Researcher: The surface in question belongs to the DUF3219 domain-containing protein from Planococcus; the sequence may be one domain of it. The binder covers an exposed strand and parts of a neighboring helix and loops. The binder is a nanobody, and both chains are numbered sequentially from their first residue, not by an antibody scheme.

Target sequence: MSEIIQLNGRRIETDQLELRSLADGRRQISCDFKVTSDAYHDIAVLLYEMNFRVALPAKDQEFDAVISNYFTDTTNLYKGNEVADYHLELTELAST

Starting nanobody: QVQLVESVGGLVQPGDSLRLSCAASGPTDDFETWAWFRQVPGKEREFVSHINLLGQTLYADSVEGRFTISRDSAKRTVYLQMNTLAPEDTAAYYCAASRRNFFGTNPEPMYESWGQGTLVTVSS

In silico complex, binder last:
């Protein structure tokens, strides 16, 4: 099922987005999305930032989170005209 | 085919430091994540550390603060600096590499290339 996630306002169309509650009450997101050769550098910047204000408009959810896990497939996006699959997991930051 | 070759390990005393290196040889590779694993004889191989193309690092709890992973892309080499070594660090150390970019918990099947391993012994 397709769903939009926003990371610091940047919209990403995702597949199989799941939102869970951890035992300590923090939320955790897992999702998949496709990255084109044209989008590669923008996504790499996001992965490097690690911390986000996350919004899930379809679920009426908004919170701060950190990347807890990600992986890509083996597609070489530097070659141009390629599409790769990315998996991303985000865990809600604890309030202080 | 790309080969991963670890440096020679060694026998050291508790508290010593040792630096391992792992160099890629052969044709140009597309590796994006590099790791060190270790195995005590009779036990399962365990994760030690990884570094990815973005420079993000992860360490097993047992080595955090004592071990440092780094990479020199020009030399196609990954290093493991091991400080404050203890007898429980005695193991065969393996380097590994993946064409996937990743961060976080890393199952062994994601690594396509492995070194032959090098023995580090910390006397008791």
């Amino acid at each position: 099922m397709s769903e939009i996630i926003q990371l610091n306002g940047r919209r990403i169309e995702t597949d199989q987005l799941e939102l869970r509650s951890l035992a300590d009450g923090r939320r955790q997101i897992s999702c998949d999305f496709k990255v084109t050769s044209d989008a590669y550098h923008d996504i790499a910047v996001l992965l490097y930032e690690m911390n986000f204000r996350v919004a899930l408009p379809a679920k009426d959810q908004e919170f701060d989170a950190v990347i807890s896990n990600y992986f890509t497939d083996t597609t070489n996006l530097y070659k141009g005209n390629e599409v790769a699959d990315y998996h991303l997991e985000l865990t809600e930051l604890a309030s202080t | 085919q790309v080969q991963l070759v670890e440096s020679v390990g060694g026998l050291v005393q508790p508290g010593d430091s040792l630096r391992l290196s792992c160099a890629a040889s052969g044709p140009t590779d597309d590796f994006e994540t590099w790791a060190w694993f270790r195995q005590v004889p009779g036990k399962e191989r365990e994760f030690v550390s990884h570094i990815n193309l973005l420079g993000q690092t992860l360490y097993a709890d047992s080595v955090e603060g004592r071990f440092t992973i780094s990479r020199d892309s020009a030399k196609r080499t990954v290093y493991l600096q091991m400080n404050t070594l203890a007898p429980e660090d005695t193991a065969a150390y393996y380097c590994a590499a993946s064409r996937r970019n990743f961060f976080g918990t890393n199952p062994e099947p994601m690594y396509e290339s492995w070194g032959q391993g090098t023995l580090v012994t910390v006397s008791s």

What holds the two together at the outset?

Modeller: Mostly CDR3. Its residues 101 and 103 pair backbone to backbone with the target's Thr72 and Tyr70, so the loop runs along the target's strand. Phe102 and Met110 lie against the target's Phe71, and Phe103 covers Met50 and Tyr70. From CDR2, Asn52 and Gln56 hydrogen-bond to Tyr70, and Gln56 also reaches the backbone of Leu47. The structures and the binding effects here all come out of a prediction model; none has been measured at the bench.

Researcher: The starting design is the first incumbent. Take the double mutant R100Y + F102W, both in CDR3. Arg100's side chain hydrogen-bonds to the backbone of the target's Thr72 and rests on that residue; Phe102 covers the target's Phe71.

Modeller: The calculation strongly disfavors it, and the incumbent stays. Neither new side chain is placed reliably, so no new contacts can be read. Tyr100 gives up a positive charge and Trp102 adds bulk, but the pair can't show which edit matters.

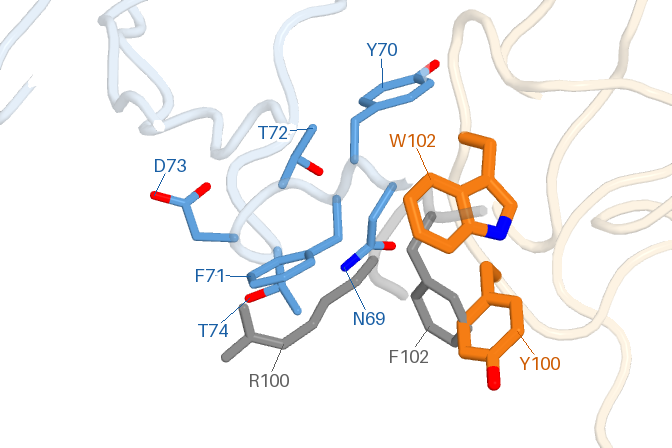
Close-up of R100Y + F102W, with the old side chains gray, the new ones orange and the target's residues, Asn69 to Thr74, blue. Here and below, any dashes link polar atoms that lie close in one sampled model; some don't hold up in repeat predictions, and the text doesn't count them.

Researcher: Next is G104H, further along CDR3. Gly104 makes only slight contact with the target's Ser68 and Asn69.

Modeller: This mutant is predicted to bind worse than the incumbent, which is kept. The model gives no dependable position for His104. A likely reason is size: glycine has no side chain, and histidine brings a whole ring to a close-fitting spot.

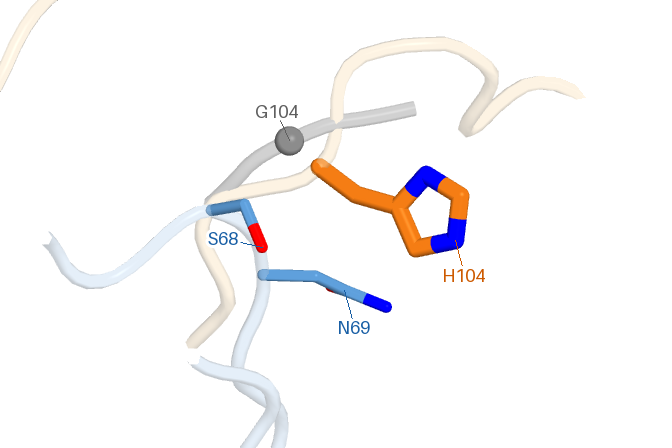
Close-up of G104H beside the target's Ser68 and Asn69.

Researcher: What does F103M do? Phe103 sits in CDR3, packed against the target's Met50 and Tyr70, with its backbone paired to Tyr70.

Modeller: Predicted binding is greatly reduced, so the incumbent is unchanged. Met103 has no trustworthy placement. Methionine is hydrophobic too, which suggests that the lost aromatic ring is what counts.

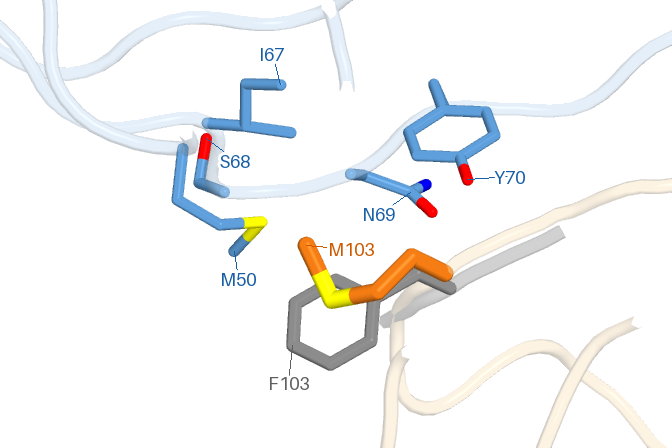
Close-up of F103M with the target's Met50, Ile67, Ser68, Asn69 and Tyr70.

Researcher: And F103V, at the same position, where the phenylalanine covers the target's Met50 and Tyr70?

Modeller: That edit, too, is predicted to diminish binding by a large margin, and the incumbent holds. Where Val103 would settle is unclear. Valine is smaller than phenylalanine and has no ring, so it probably covers less of Met50 and Tyr70.

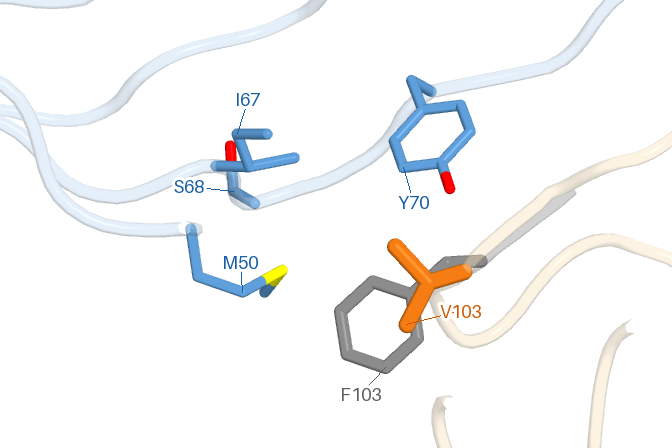
Close-up of F103V with the target's Met50, Ile67, Ser68 and Tyr70.

Researcher: Consider N101D in CDR3. Asn101's listed contacts are all made by its backbone, which hydrogen-bonds with the target's Thr72.

Modeller: The mutant is heavily disfavored by the calculation; the incumbent remains. The prediction leaves Asp101 without a firm position. The edit exchanges a neutral side chain for a negatively charged one of similar size, so the charge is the probable culprit.

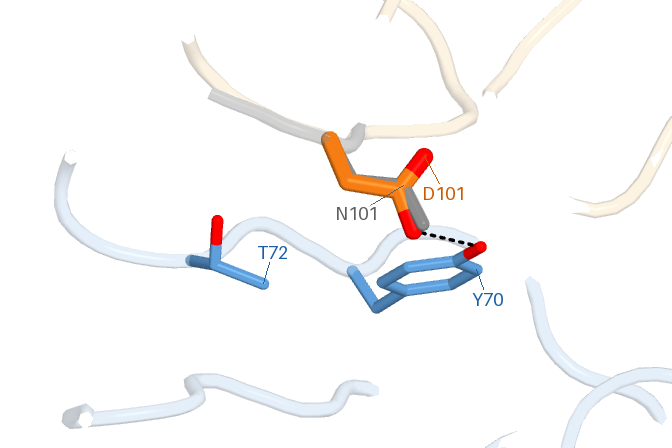
Close-up of N101D with the target's Tyr70 and Thr72.

Researcher: What about N101S, which starts from the same backbone bonds to the target's Thr72?

Modeller: Predicted binding is essentially unchanged, so the incumbent is not replaced. Ser101 keeps every listed backbone hydrogen bond to Thr72. Asparagine's side chain therefore seems to add little here, since a smaller polar one serves about as well.

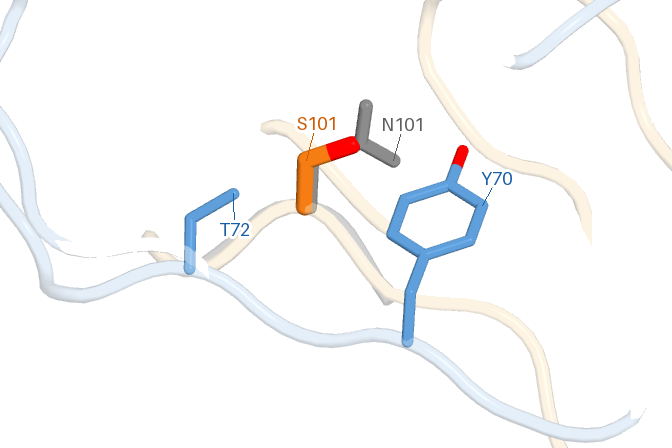
Close-up of N101S with the target's Tyr70 and Thr72.

Researcher: Back to position 103 with F103I. The phenylalanine still packs on the target's Met50 and Tyr70.

Modeller: Once more the mutant is predicted to bind much worse, and the incumbent stays. Ile103 can't be placed with any assurance. Isoleucine is greasy but not aromatic, which again points to the ring as the feature this spot needs.

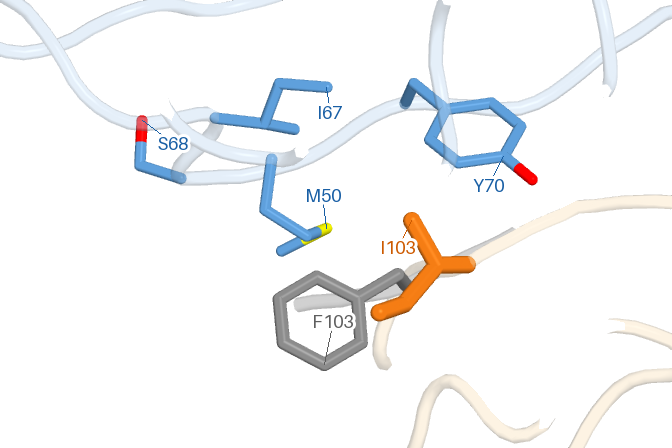
Close-up of F103I with the target's Met50, Ile67, Ser68 and Tyr70.

Researcher: R99T is at the start of the CDR3 contact stretch. Arg99's side chain hydrogen-bonds to the backbone of the target's Thr74 and lies against that residue.

Modeller: Predicted binding is reduced, and the incumbent is retained. The model is unsure where Thr99 goes. Threonine is shorter and uncharged, so it probably can't reach Thr74 as arginine does.

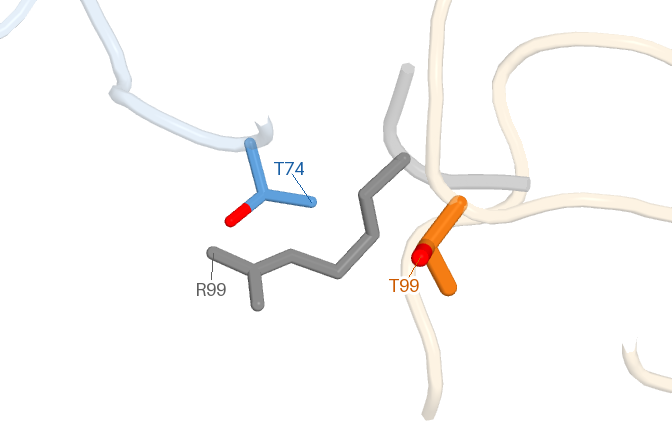
Close-up of R99T with the target's Thr74.

Researcher: Now CDR2, with N52M. Asn52's side chain hydrogen-bonds to the target's Tyr70.

Modeller: The calculation disfavors this one by a wide margin; the incumbent is kept. Met52 has no settled location. Methionine is a poor substitute for asparagine in hydrogen bonding, so the bond to Tyr70 is probably lost.

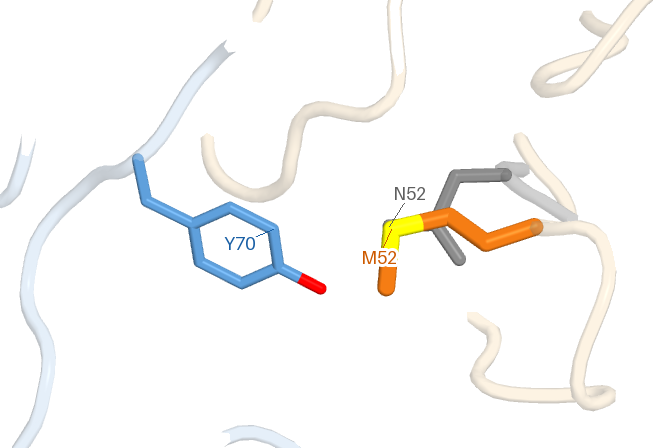
Close-up of N52M with the target's Tyr70.

Researcher: Try N101L, at the CDR3 position whose backbone bonds to the target's Thr72.

Modeller: This edit is predicted to boost binding by a large margin, so the N101L mutant becomes the new incumbent. Leu101 keeps the backbone bonds to Thr72, and its side chain now packs on the target's Tyr70. The likely gain is that hydrophobic contact, which asparagine didn't supply.

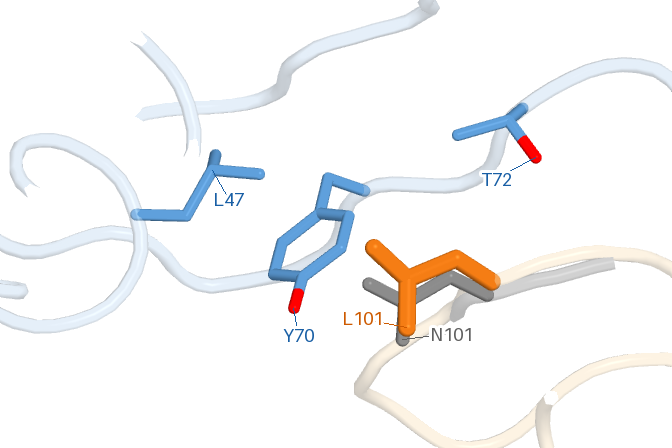
Close-up of N101L with the target's Leu47, Tyr70 and Thr72.

Researcher: With Leu101 in place, how does F103V fare? Phe103 has the same contacts as before, with the target's Met50 and Tyr70.

Modeller: It is again predicted to bind far worse than the incumbent, which stands. No reliable contacts can be given for Val103. Leu101 evidently doesn't make up for the missing ring.

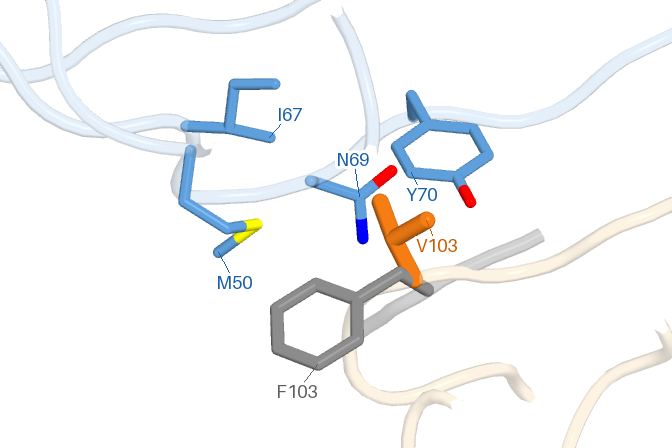
F103V laid onto the earlier design's pose, with the target's Met50, Ile67, Asn69 and Tyr70.

Researcher: And L101F? Leu101 now packs on the target's Tyr70 while its backbone bonds to Thr72.

Modeller: Predicted binding falls sharply, and the incumbent keeps Leu101. The model can't fix Phe101 in place. Phenylalanine is hydrophobic as well, but bulkier and more rigid, so the space beside Tyr70 may suit leucine's size better.

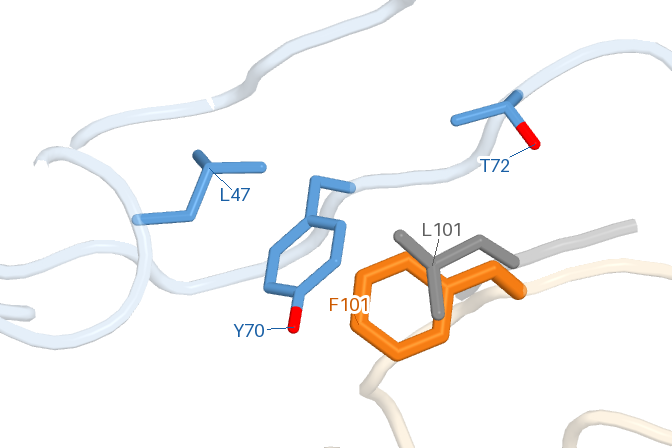
Close-up of L101F with the target's Leu47, Tyr70 and Thr72.

Researcher: The next mutant pairs E32R in CDR1 with F103Y in CDR3. Glu32 has no steady contact with the target; Phe103 packs on the target's Met50 and Tyr70.

Modeller: The pair is favored by the calculation, and the double mutant is the new incumbent. Arg32's side chain hydrogen-bonds to the backbone of the target's Thr75, while Tyr103 retains all of phenylalanine's listed contacts. Tyrosine keeps the aromatic ring, which fits the earlier losses at 103, but the two edits' shares of the gain can't be separated.

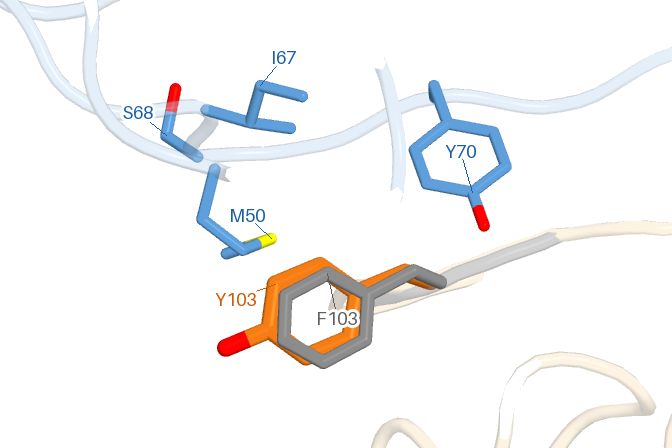
Close-up of F103Y with the target's Met50, Ile67, Ser68 and Tyr70.

Researcher: Another pair, R100Y + G104S, both in CDR3. In this incumbent, Arg100 hydrogen-bonds to the backbone of the target's Thr72 and packs on Thr72, Asp73 and Thr74. Gly104 lightly meets Ser68 and Asn69.

Modeller: Predicted binding is much reduced, so the incumbent is unaltered. Tyr100 still packs on Asp73 and Thr74 but loses the hydrogen bond to Thr72; Ser104 only grazes Asn69. Leu101 gains contact with Thr72, which doesn't rescue the mutant. Losing arginine's positive charge near Asp73 may contribute, though the serine could also be to blame.

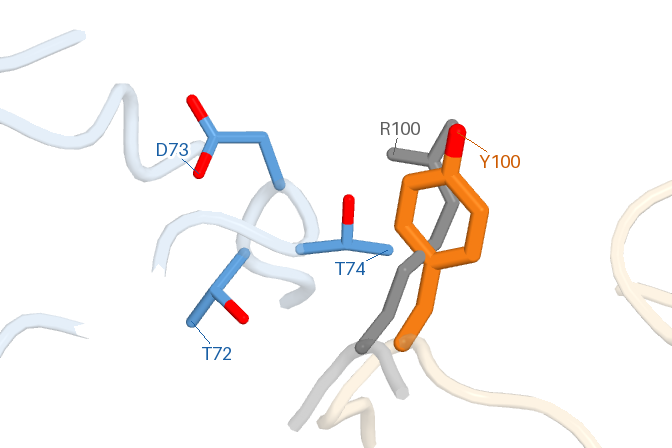
Close-up of R100Y with the target's Thr72, Asp73 and Thr74.

Researcher: What of F102M? Phe102 is the CDR3 residue lying against the target's Phe71.

Modeller: The mutant is predicted to bind better, and it takes over as the incumbent. Met102 still packs on Phe71, and the backbone of the binder's Tyr103 gains a hydrogen bond to the target's Asn69. Methionine is hydrophobic and more flexible than phenylalanine, which may help the loop settle, but the contacts don't prove it.

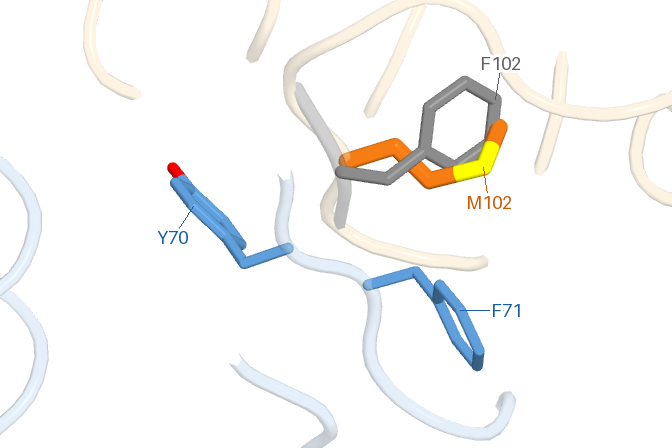
Close-up of F102M with the target's Tyr70 and Phe71.

Researcher: Then Y103R. Tyr103 packs on the target's Met50, Ser68 and Tyr70, and its backbone bonds to Asn69 and Tyr70.

Modeller: The calculation disfavors it strongly; the incumbent holds its place. Arg103's position is not resolved with confidence. Arginine lacks the ring and brings a charge to a largely hydrophobic contact, a probable mismatch.

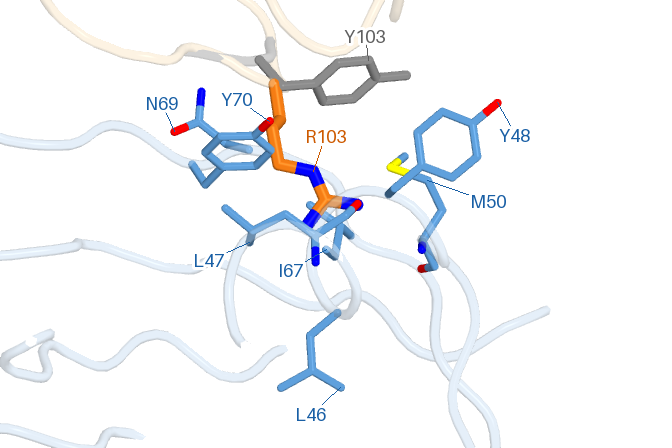
Y103R laid onto the earlier design's pose, with target residues including Met50, Asn69 and Tyr70.

Researcher: And G104D, where the glycine lightly meets the target's Ser68 and Asn69?

Modeller: This edit is predicted to diminish binding greatly, and the incumbent is kept. Asp104 gets no clear placement. Aspartate adds both bulk and negative charge where glycine had neither; either could be the cause.

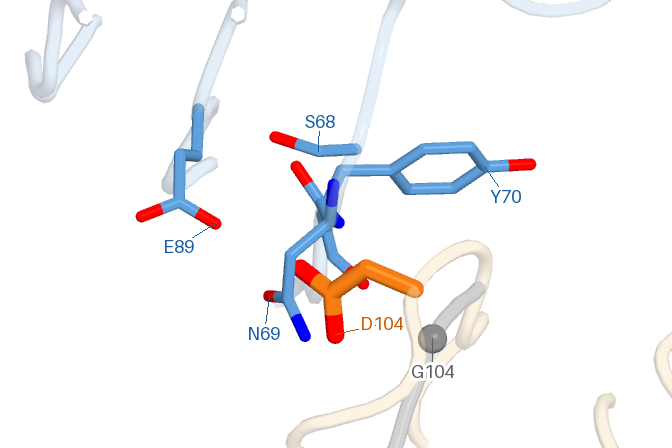
G104D laid onto the earlier design's pose, with the target's Ser68, Asn69, Tyr70 and Glu89.

Researcher: Which design stands at the end?

Modeller: The one carrying E32R + N101L + F102M + F103Y. It is predicted to bind far better than the starting nanobody.

Final nanobody: QVQLVESVGGLVQPGDSLRLSCAASGPTDDFRTWAWFRQVPGKEREFVSHINLLGQTLYADSVEGRFTISRDSAKRTVYLQMNTLAPEDTAAYYCAASRRLMYGTNPEPMYESWGQGTLVTVSS

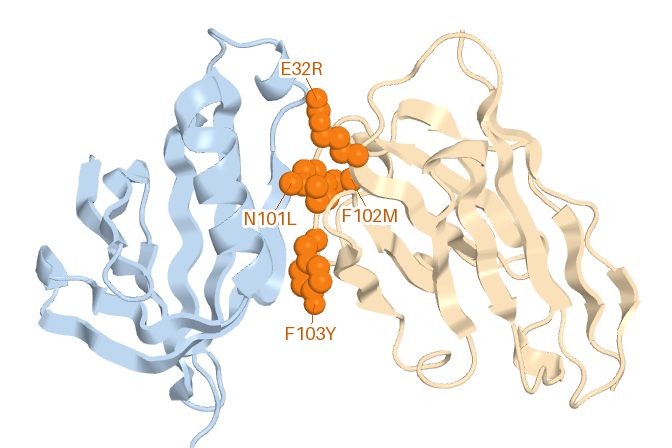
The whole final complex, with the target pale blue, the binder pale orange and the side chains that differ from the start shown as orange spheres.

Researcher: So what does this target want from a binder?

Modeller: The predictions favor a CDR3 that pairs with the target's strand and puts a different kind of side chain at each step. Position 103 calls for an aromatic ring over Met50 and Tyr70: phenylalanine and tyrosine serve, while methionine, valine, isoleucine and arginine all lose heavily. Position 101 favors leucine against Tyr70; serine only matches asparagine, and aspartate and phenylalanine are best avoided. At 102, methionine is favored over phenylalanine against Phe71, while tryptophan was tried only alongside R100Y, so its own effect is unknown.

Arginine looks worth keeping at 99, beside Thr74, and at 100, beside Thr72 and Asp73, though R100Y was never tried alone. Position 104 favors glycine: histidine and aspartate both do worse, and serine is untested by itself. In CDR2, Asn52 should keep its polar side chain for Tyr70. Gln56 is also worth preserving for its bonds to Tyr70 and the backbone of Leu47, although no edit tests it. Arg32 is the least certain lesson, because it arrived together with Tyr103 and its bond to Thr75 is not among the final model's main contacts.